Side-chain replacements in a minibinder against an ASCH domain protein

The target is an ASCH domain-containing protein from Methanoregula sp.

Target sequence: MAPGGGVMLLFKPYHVWPIWMKEKTETRRLWKRQRAILGSRHQAQTKMYSNEYFAKLDIIEIYQQPLGAMTEQDAKAEGGYTLAQYRHVLEEINGTPWDDKQVVFVVRFEKVPFDHYGTVQQPWLTKEGLQLQNLYLNHLDAVRGACSA

Starting binder sequence: SLMEEFENIVKEVIKEAGGEFDDDFRKDAKELYKKYSDDLNDETVMKFVGERTEKIEKREEEKTGKKFELSPDAQEDAFDLMMEVVEKAKKQ

Backbone model:
């Protein structure tokens, strides 16, 4: 058996588009234990019980970082955010206030090209794919509005 | 009984992970065991956790009147904890 059969990684639907466009190349996780495996390939999904994945991700780096050590470049790699925007997004996702001392797993990944997903080519050009683009852009607009108040 | 042993493993795994074993986890453990005791693997655990997630989200939506989504990290932690339980149960 070839190595690279990792467990699935879950993402919010609004993170599909930036992963497809390689704008999102990192994900910070508050896991109790590291689950991503360096050098392995993981399926990226938006629902736990589905065999439907939107991408496969090769894990190229894993490390731990206190949230207070994040830079603006880190926030950009999370999905095109400023640091203030990412702080808001993470608080909404996890339902907990930001704590500079909170240590998280940082998982850096590269998206596997879609020609490796069987017959699906350029899903971002389909009606469904473009709806995911709108979902991402609307998410960014909402986050910008929340952070400007 | 084997059911009780399974529940004890769940309790130990949750405590080691820093969580609290409550009545919801006890019910989850019993349901997982009853439905899948002969076929405990990553696919059936994934299905069970997804079903559990939907139940939690519907319950919270009913309470608050607003859509609730359990975080990806919480769902992934639940899956990993249940897989640890399954792996420990298979070693006994």
């Amino acid at each position: 058996m070839a190595p690279g059969g990792g467990v699935m990684l879950l993402f919010k639907p609004y993170h599909v588009w930036p992963i497809w466009m390689k704008e999102k190349t990192e994900t910070r996780r508050l896991w109790k234990r590291q689950r991503a495996i360096l050098g392995s390939r993981h399926q990226a999904q938006t629902k736990m019980y589905s065999n439907e994945y939107f991408a496969k991700l090769d894990i190229i780096e894993i490390y731990q970082q206190p949230l207070g050590a994040m830079t603006e470049q880190d926030a950009k790699a999370e999905g095109g955010y400023t640091l203030a925007q990412y702080r808001h997004v993470l608080e909404e996702i996890n339902g907990t206030p930001w704590d500079d001392k909170q240590v998280v797993f940082v998982v850096r990944f590269e998206k596997v090209p879609f020609d490796h997903y069987g017959t699906v080519q350029q899903p971002w050009l389909t009606k469904e794919g473009l709806q995911l683009q709108n979902l991402y852009l609307n998410h960014l607009d909402a986050v910008r509005g929340a952070c400007s108040a | 009984s084997l059911m009780e042993e399974f529940e004890n493993i769940v309790k130990e795994v949750i405590k080691e992970a820093g969580g609290e074993f409550d009545d919801d986890f006890r019910k989850d453990a019993k349901e997982l065991y009853k439905k899948y005791s002969d076929d405990l693997n990553d696919e059936t655990v994934m299905k069970f956790v997804g079903e559990r997630t939907e139940k939690i989200e519907k319950r919270e939506e009913e309470k608050t009147g607003k859509k609730f989504e359990l975080s990806p990290d919480a769902q992934e932690d639940a899956f990993d904890l249940m897989m640890e339980v399954v792996e420990k149960a298979k070693k006994q």

All structures and effects on binding described here come from computational prediction, not from laboratory measurement.

The starting binder is our first reference, the design against which a variant is compared. Swap in F79→L and the binder is predicted to bind more weakly. In helix 4 of the binder, F79 rests against the target's M8 and M48, whereas leucine reaches only M48. The broad ring probably covers this pair of methionines better. A new salt bridge from binder E16 to target K32 does not make up the difference.

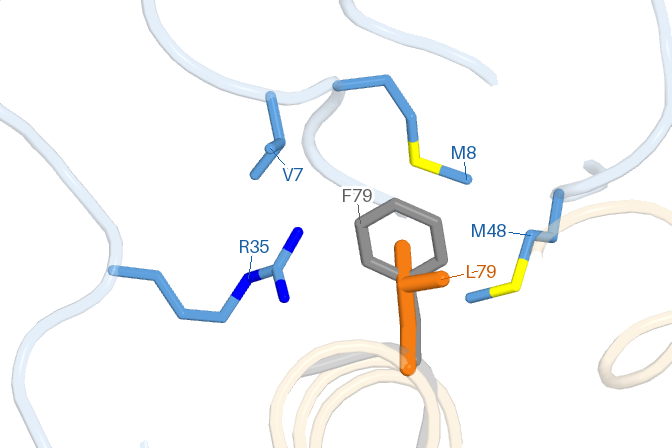
F79→L near target M8 and M48, with the old side chain in gray, the new one in orange and target residues in blue. These views use one predicted model apiece and draw its polar contacts as dashes; the discussion ignores those that don't recur across predictions.

With A17→S, P72→D and D77→E together, the complex is predicted to hold about as well as before. Binder position 17, in helix 1, stays clear of the target. In helix 4, D72 keeps the proline's contact with target L10 but loses K12. E77 still touches target W31 and hydrogen-bonds to the K32 backbone, though it no longer packs against K32. A level result for a group can conceal opposing effects.

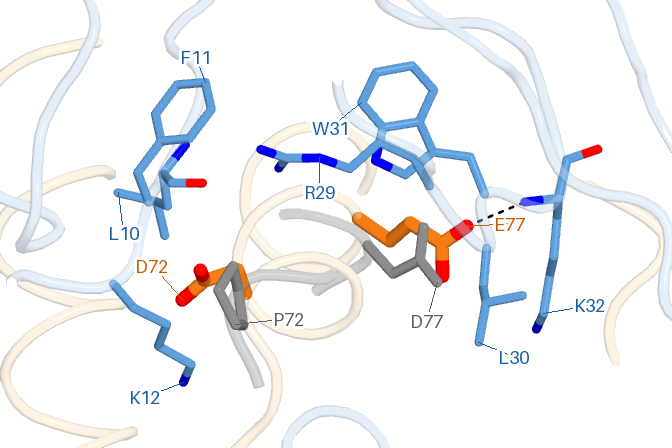
P72→D and D77→E near target L10, K12, W31 and K32.

A17→G is predicted to be neutral for binding. Neither alanine nor glycine makes a lasting contact with the target here, which probably explains the tolerance. A few contacts shift elsewhere without altering the outcome, and the reference stays.

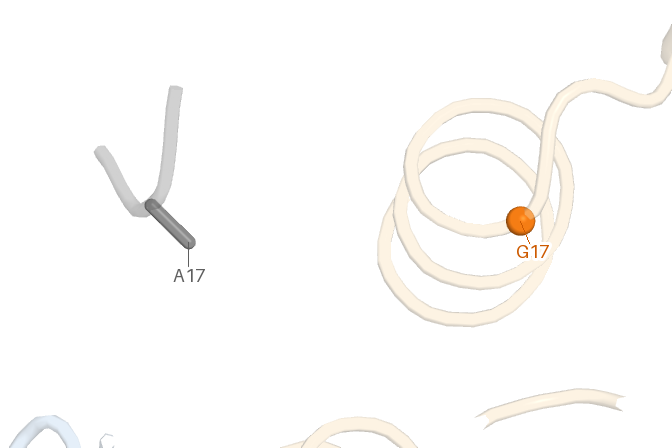
A17→G, with the old binder laid onto the new pose and no target residue close enough to draw.

Applied to the reference, D77→F disfavors binding in the prediction. The aspartate lies against target W31 and K32 and hydrogen-bonds to the K32 backbone. Phenylalanine cannot form that bond, and the binder adopts a different pose, with the ring against target M8, L10 and M48. New hydrophobic contacts need not help when they come at the cost of the original arrangement.

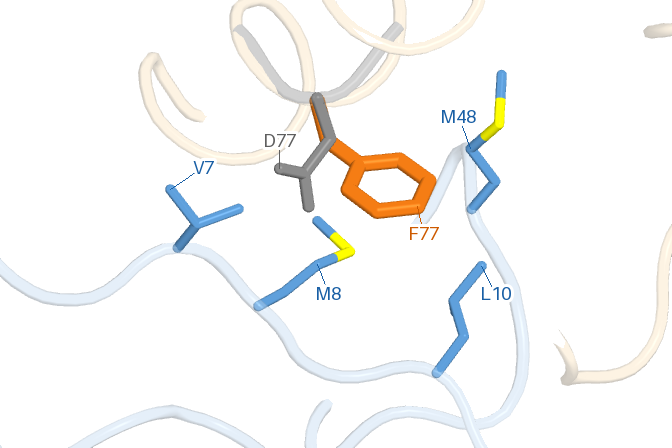
D77→F near target M8, L10 and M48, with the old binder laid onto the new pose.

Introduce V49→L, Q75→T and D77→S, and the expected result is a weaker binder. L49, in helix 3, meets target M48 as valine does, and T75, in helix 4, keeps target L10 while adding M48. The short S77 only grazes target W31 and lets go of K32, and binder D73 and E76 also stop packing against W31. Loosening around that tryptophan is a plausible cause, but the three replacements cannot be judged separately.

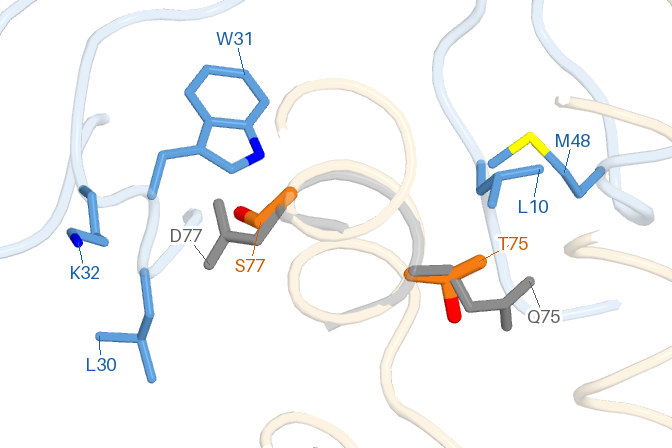
D77→S and Q75→T near target L10, W31, K32 and M48.

Owing to F79→W, the modelled complex weakens. Tryptophan keeps target M48 but loses M8, and binder M46 and V49 lose their hold on this methionine patch, although binder E76 picks up contacts. The larger ring may crowd helix 3 away. Since leucine also falls short, the site seems to favor the particular size and shape of phenylalanine.

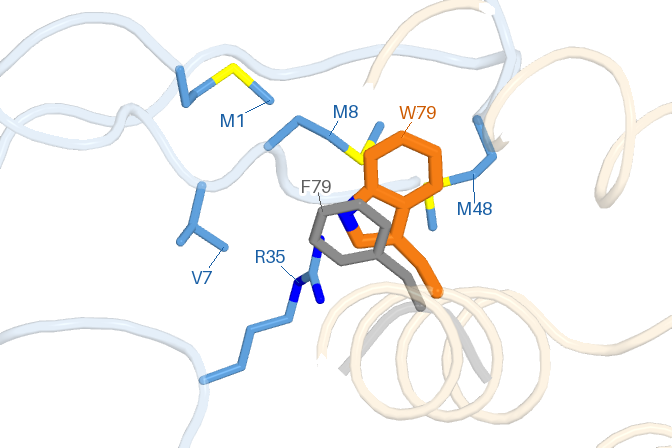
F79→W near target M8, R35 and M48.

D77→E on its own is predicted to be favorable for binding. The longer side chain still lies along target K32, but gives up W31 and the backbone hydrogen bond. Binder E16 gains a salt bridge to K32, though that also appears in variants that bring no benefit. An acid suits this positively charged stretch, but the contacts do not explain why glutamate does better. This variant becomes the reference, and E77 is carried forward.

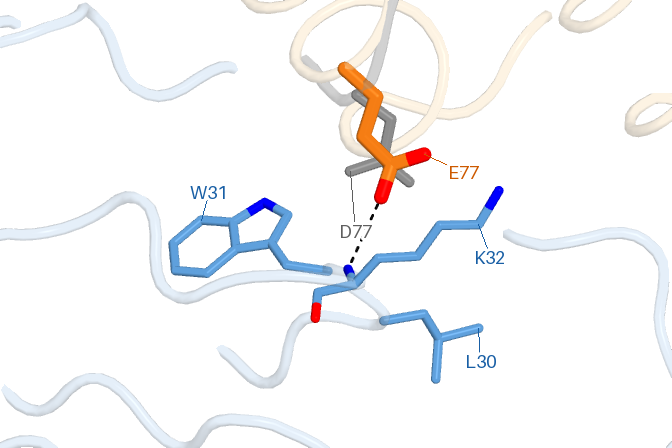
D77→E beside target L30, W31 and K32.

Made on this new reference, E76→A strongly disfavors predicted binding. From helix 4, E76 forms salt bridges with target R29 and R35, hydrogen-bonds to W31 and the L10 backbone, and packs against L10 and R35. Alanine retains only a touch on R35. New polar contacts from binder D73 and D80 do not compensate, which suggests that this glutamate anchors the interface.

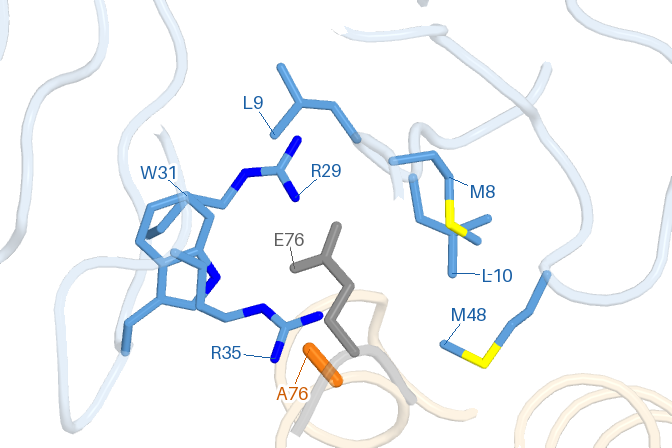
E76→A among target L10, R29, W31 and R35.

Swap in N8→D, M46→Q and P72→I, and the binder is expected to bind much like the reference. Binder position 8 is off the interface, and I72 meets target L10 as proline does. In helix 3, Q46 keeps the methionine's packing against target M8, M48 and S50 and adds hydrogen bonds to Q45 and the backbone of Y49 and S50. Losses elsewhere, including the salt bridge from binder D73 to target R29, may offset these. None of the three is kept.

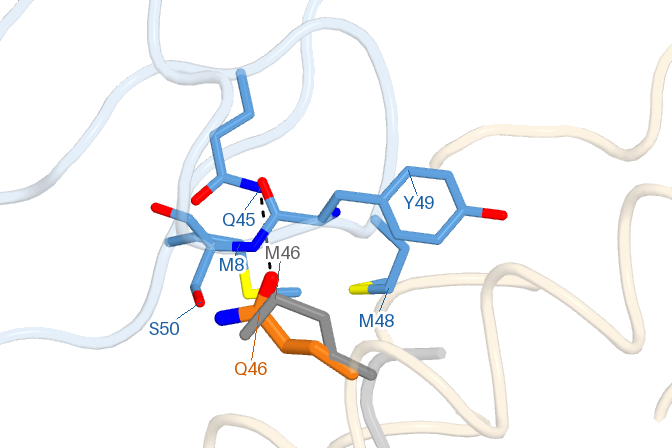
M46→Q near target M8, Q45, M48, Y49 and S50.

With K15→E, E76→M and E87→K, the complex weakens greatly in the prediction. Binder positions 15 and 87 have no steady contact before or after. M76 packs against target V7, M8, R35 and M48, but has none of the glutamate's salt bridges or hydrogen bonds. Given the alanine result, it is the likely cause: hydrophobic bulk seems a poor substitute for charge between two arginines.

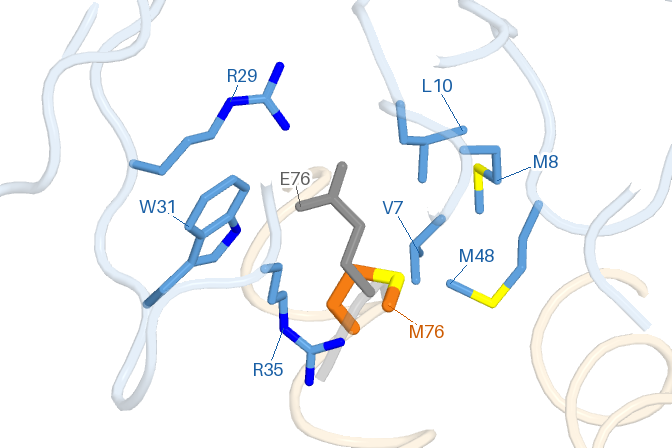
E76→M near target V7, M8, R29, R35 and M48.

The combination of E43→M, D73→E and E84→R is predicted to be unfavorable for binding. Binder position 43 only brushes the target, at S50 before and N51 after. In helix 4, E73 keeps the hydrogen bond to the target's L30 backbone but loses the R29 salt bridge and the W31 contact. R84 brings a positive charge close to target R33. Either the lost pairing or the repulsion could be responsible.

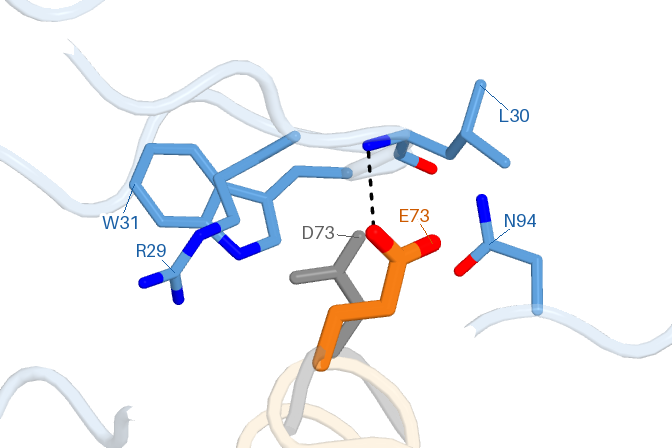
D73→E near target R29, L30 and W31.

Applied to the reference, E69→D disfavors computed binding. This residue sits in the binder loop before helix 4, and both acids form a salt bridge with target K12. The shorter one may constrain the fit, as binder M46 loses touch with target Y49, but the contacts offer no clear explanation.

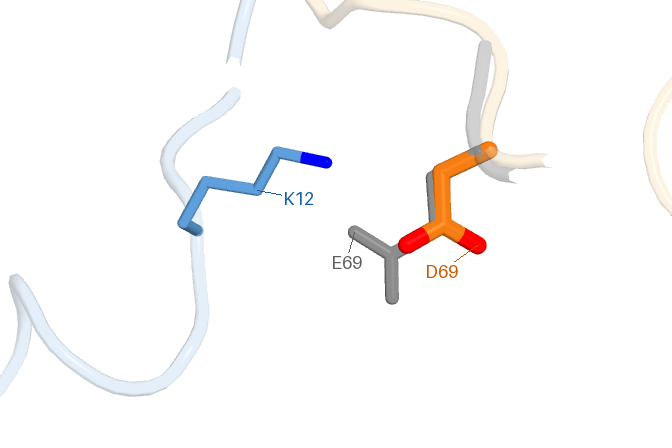
E69→D beside target K12.

Put in E76→D and the predicted result is a weaker binder. Aspartate preserves the salt bridges to target R29 and R35 and the hydrogen bond to W31, but no longer reaches L10 or its backbone. Binder D73 also loses its bridge to R29. The setback is smaller than with alanine, suggesting that charge does much of the work and the length of glutamate adds to it.

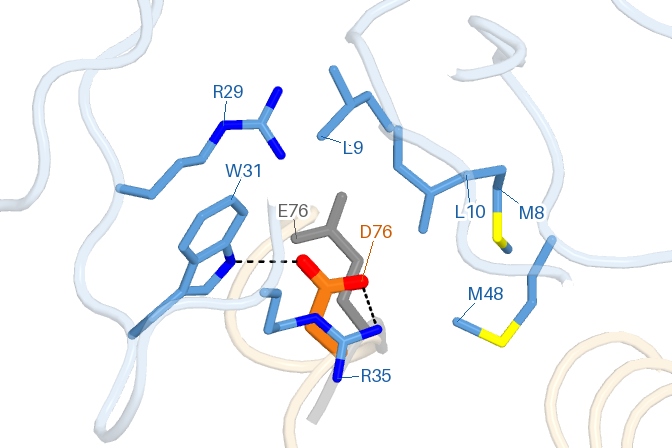
E76→D among target L10, R29, W31 and R35.

Owing to M46→V, G50→D and E76→K together, the complex is predicted to weaken sharply. No reliable pose emerges, so new contacts cannot be described. In the reference, binder M46 covers target M8 and the M48 to S50 loop, which binder G50 just skims. Lysine at 76 would face target R29 and R35 with a like charge, making it the leading suspect, though the other replacements may contribute.

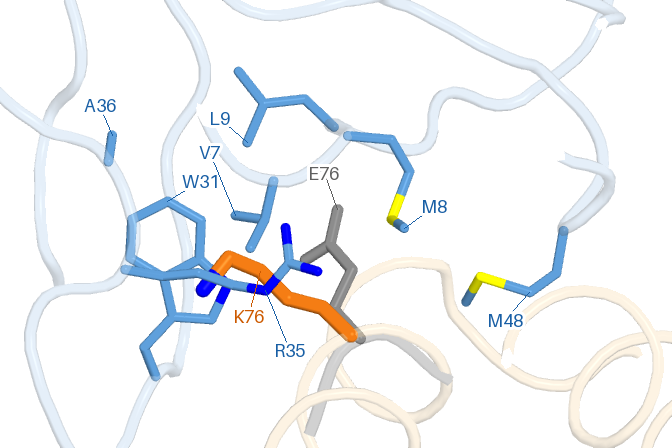
E76→K near target W31 and R35, with the variant laid onto the earlier design's pose.

Together, E51→I, E54→S and D80→E are highly unfavorable for predicted binding. Here too the binder cannot be placed with confidence. In the reference, helix 3 residues E51 and E54 respectively graze and hydrogen-bond to target Y49, while D80 in helix 4 forms a salt bridge with target R35. Both regions change at once, so we cannot say which replacement does the damage.

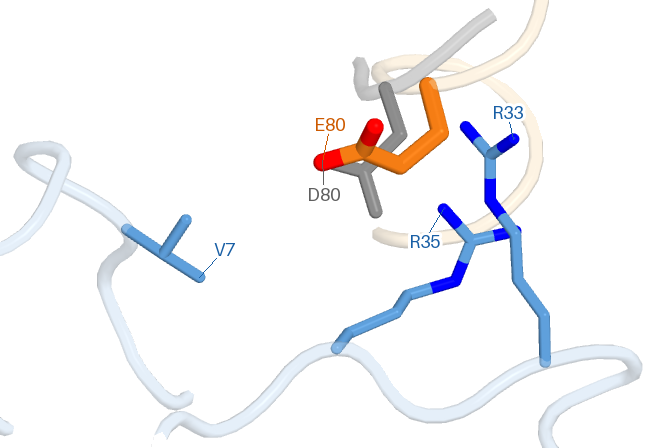
D80→E near target V7, R33 and R35.

Applied to the reference, E43→K, M46→Q and R52→M favor binding in the prediction. All lie in helix 3. K43 skims target S50 as the glutamate does, and position 52 stays off the interface. Q46 keeps target M8 and M48, stops packing against Y49 and S50, and hydrogen-bonds to the S50 backbone. Its amide plausibly suits this loop, but Q46 also occurs in an earlier neutral group, so the credit belongs to the set. All three enter the new reference.

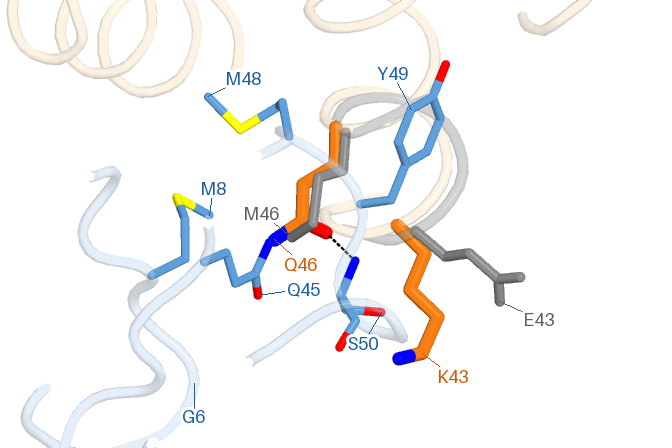
M46→Q and E43→K near target M8, M48, Y49 and S50.

Swap in E54→W and the binder is expected to bind more weakly. In the current reference, E54 lightly touches target K47 and Y49, whereas tryptophan finds no steady partner. Binder Q46 gains a hydrogen bond to the target's M48 backbone, without rescuing the result. An acid may simply suit the neighborhood of a lysine and a tyrosine hydroxyl better than a bulky ring does.

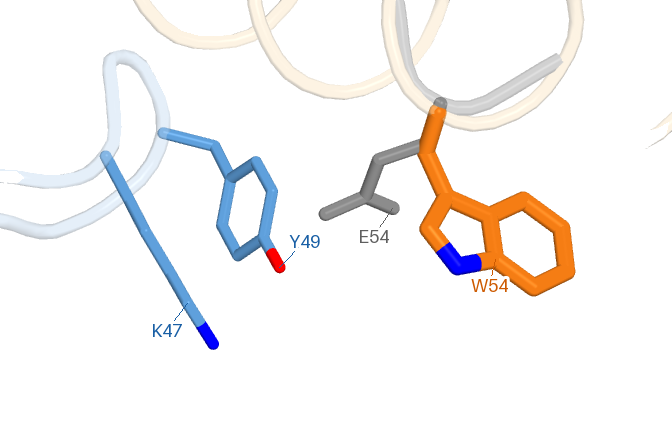
E54→W near target K47 and Y49.

Owing to K47→F in the binder, the modelled complex strengthens. This helix 3 position packs against target Y49 both before and after. The partner is unchanged, so the gain probably lies in the quality of the contact, since a flat aromatic ring can cover a tyrosine better than a flexible, charged lysine. F47 is kept.

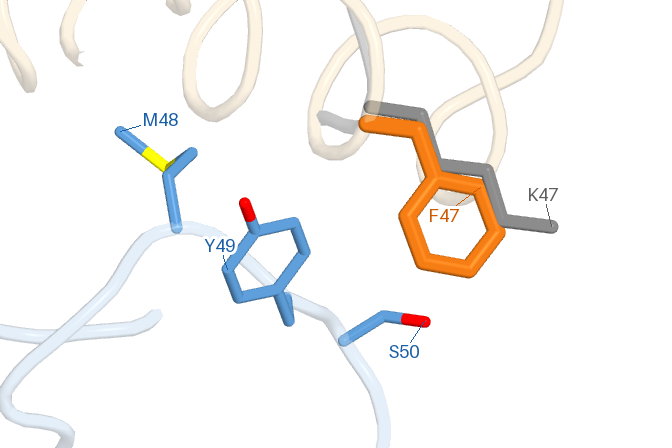
K47→F beside target M48, Y49 and S50.

That variant is the best design overall. It carries E43→K, M46→Q, K47→F, R52→M and D77→E, and is predicted to bind far better than the starting binder, with a confidently modelled interface.

Final binder sequence: SLMEEFENIVKEVIKEAGGEFDDDFRKDAKELYKKYSDDLNDKTVQFFVGEMTEKIEKREEEKTGKKFELSPDAQEEAFDLMMEVVEKAKKQ

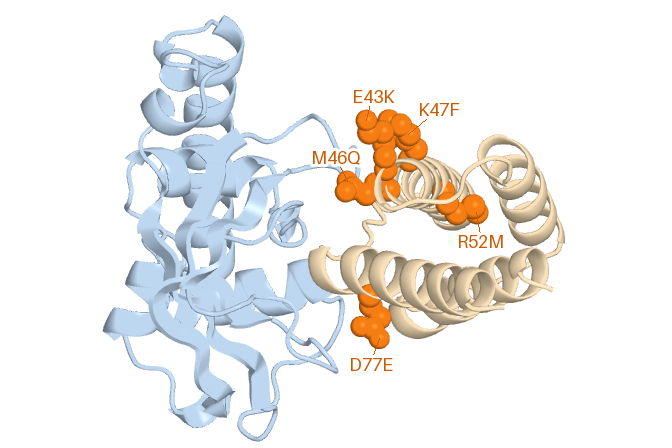
The final complex, with the target in pale blue, the binder in pale orange and side chains that differ from the start as orange spheres.

The predictions favor a binder that presents acids to the target's basic residues. Foremost is glutamate at 76, which joins target R29, R35, W31 and the L10 backbone. Around it, binder D73 pairs with target R29, D80 with R35, E84 with R33, E69 with K12 and E16 with K32, while E77 lies along K32. Length matters as well as charge, with glutamate preferred over aspartate at 69, 76 and 77. The aspartates at 73 and 80 are changed only in groups, so the case for them is less certain.

The predictions also favor well-fitted packing beside this charged region. Binder F79 covers target M8 and M48, supported by V49 on M48, while P72 and Q75 rest on target L10. Along the target's M48 to S50 loop, the favored design offers an aromatic ring at 47 and a glutamate at 54 for Y49, and a glutamine at 46 that can both pack and hydrogen-bond to the backbone.

The modelled results argue against removing, shortening or reversing the charged side chain at 76, against leucine or tryptophan at 79, and against phenylalanine at 77 or tryptophan at 54. More tentatively, they discourage a positive charge next to target R33.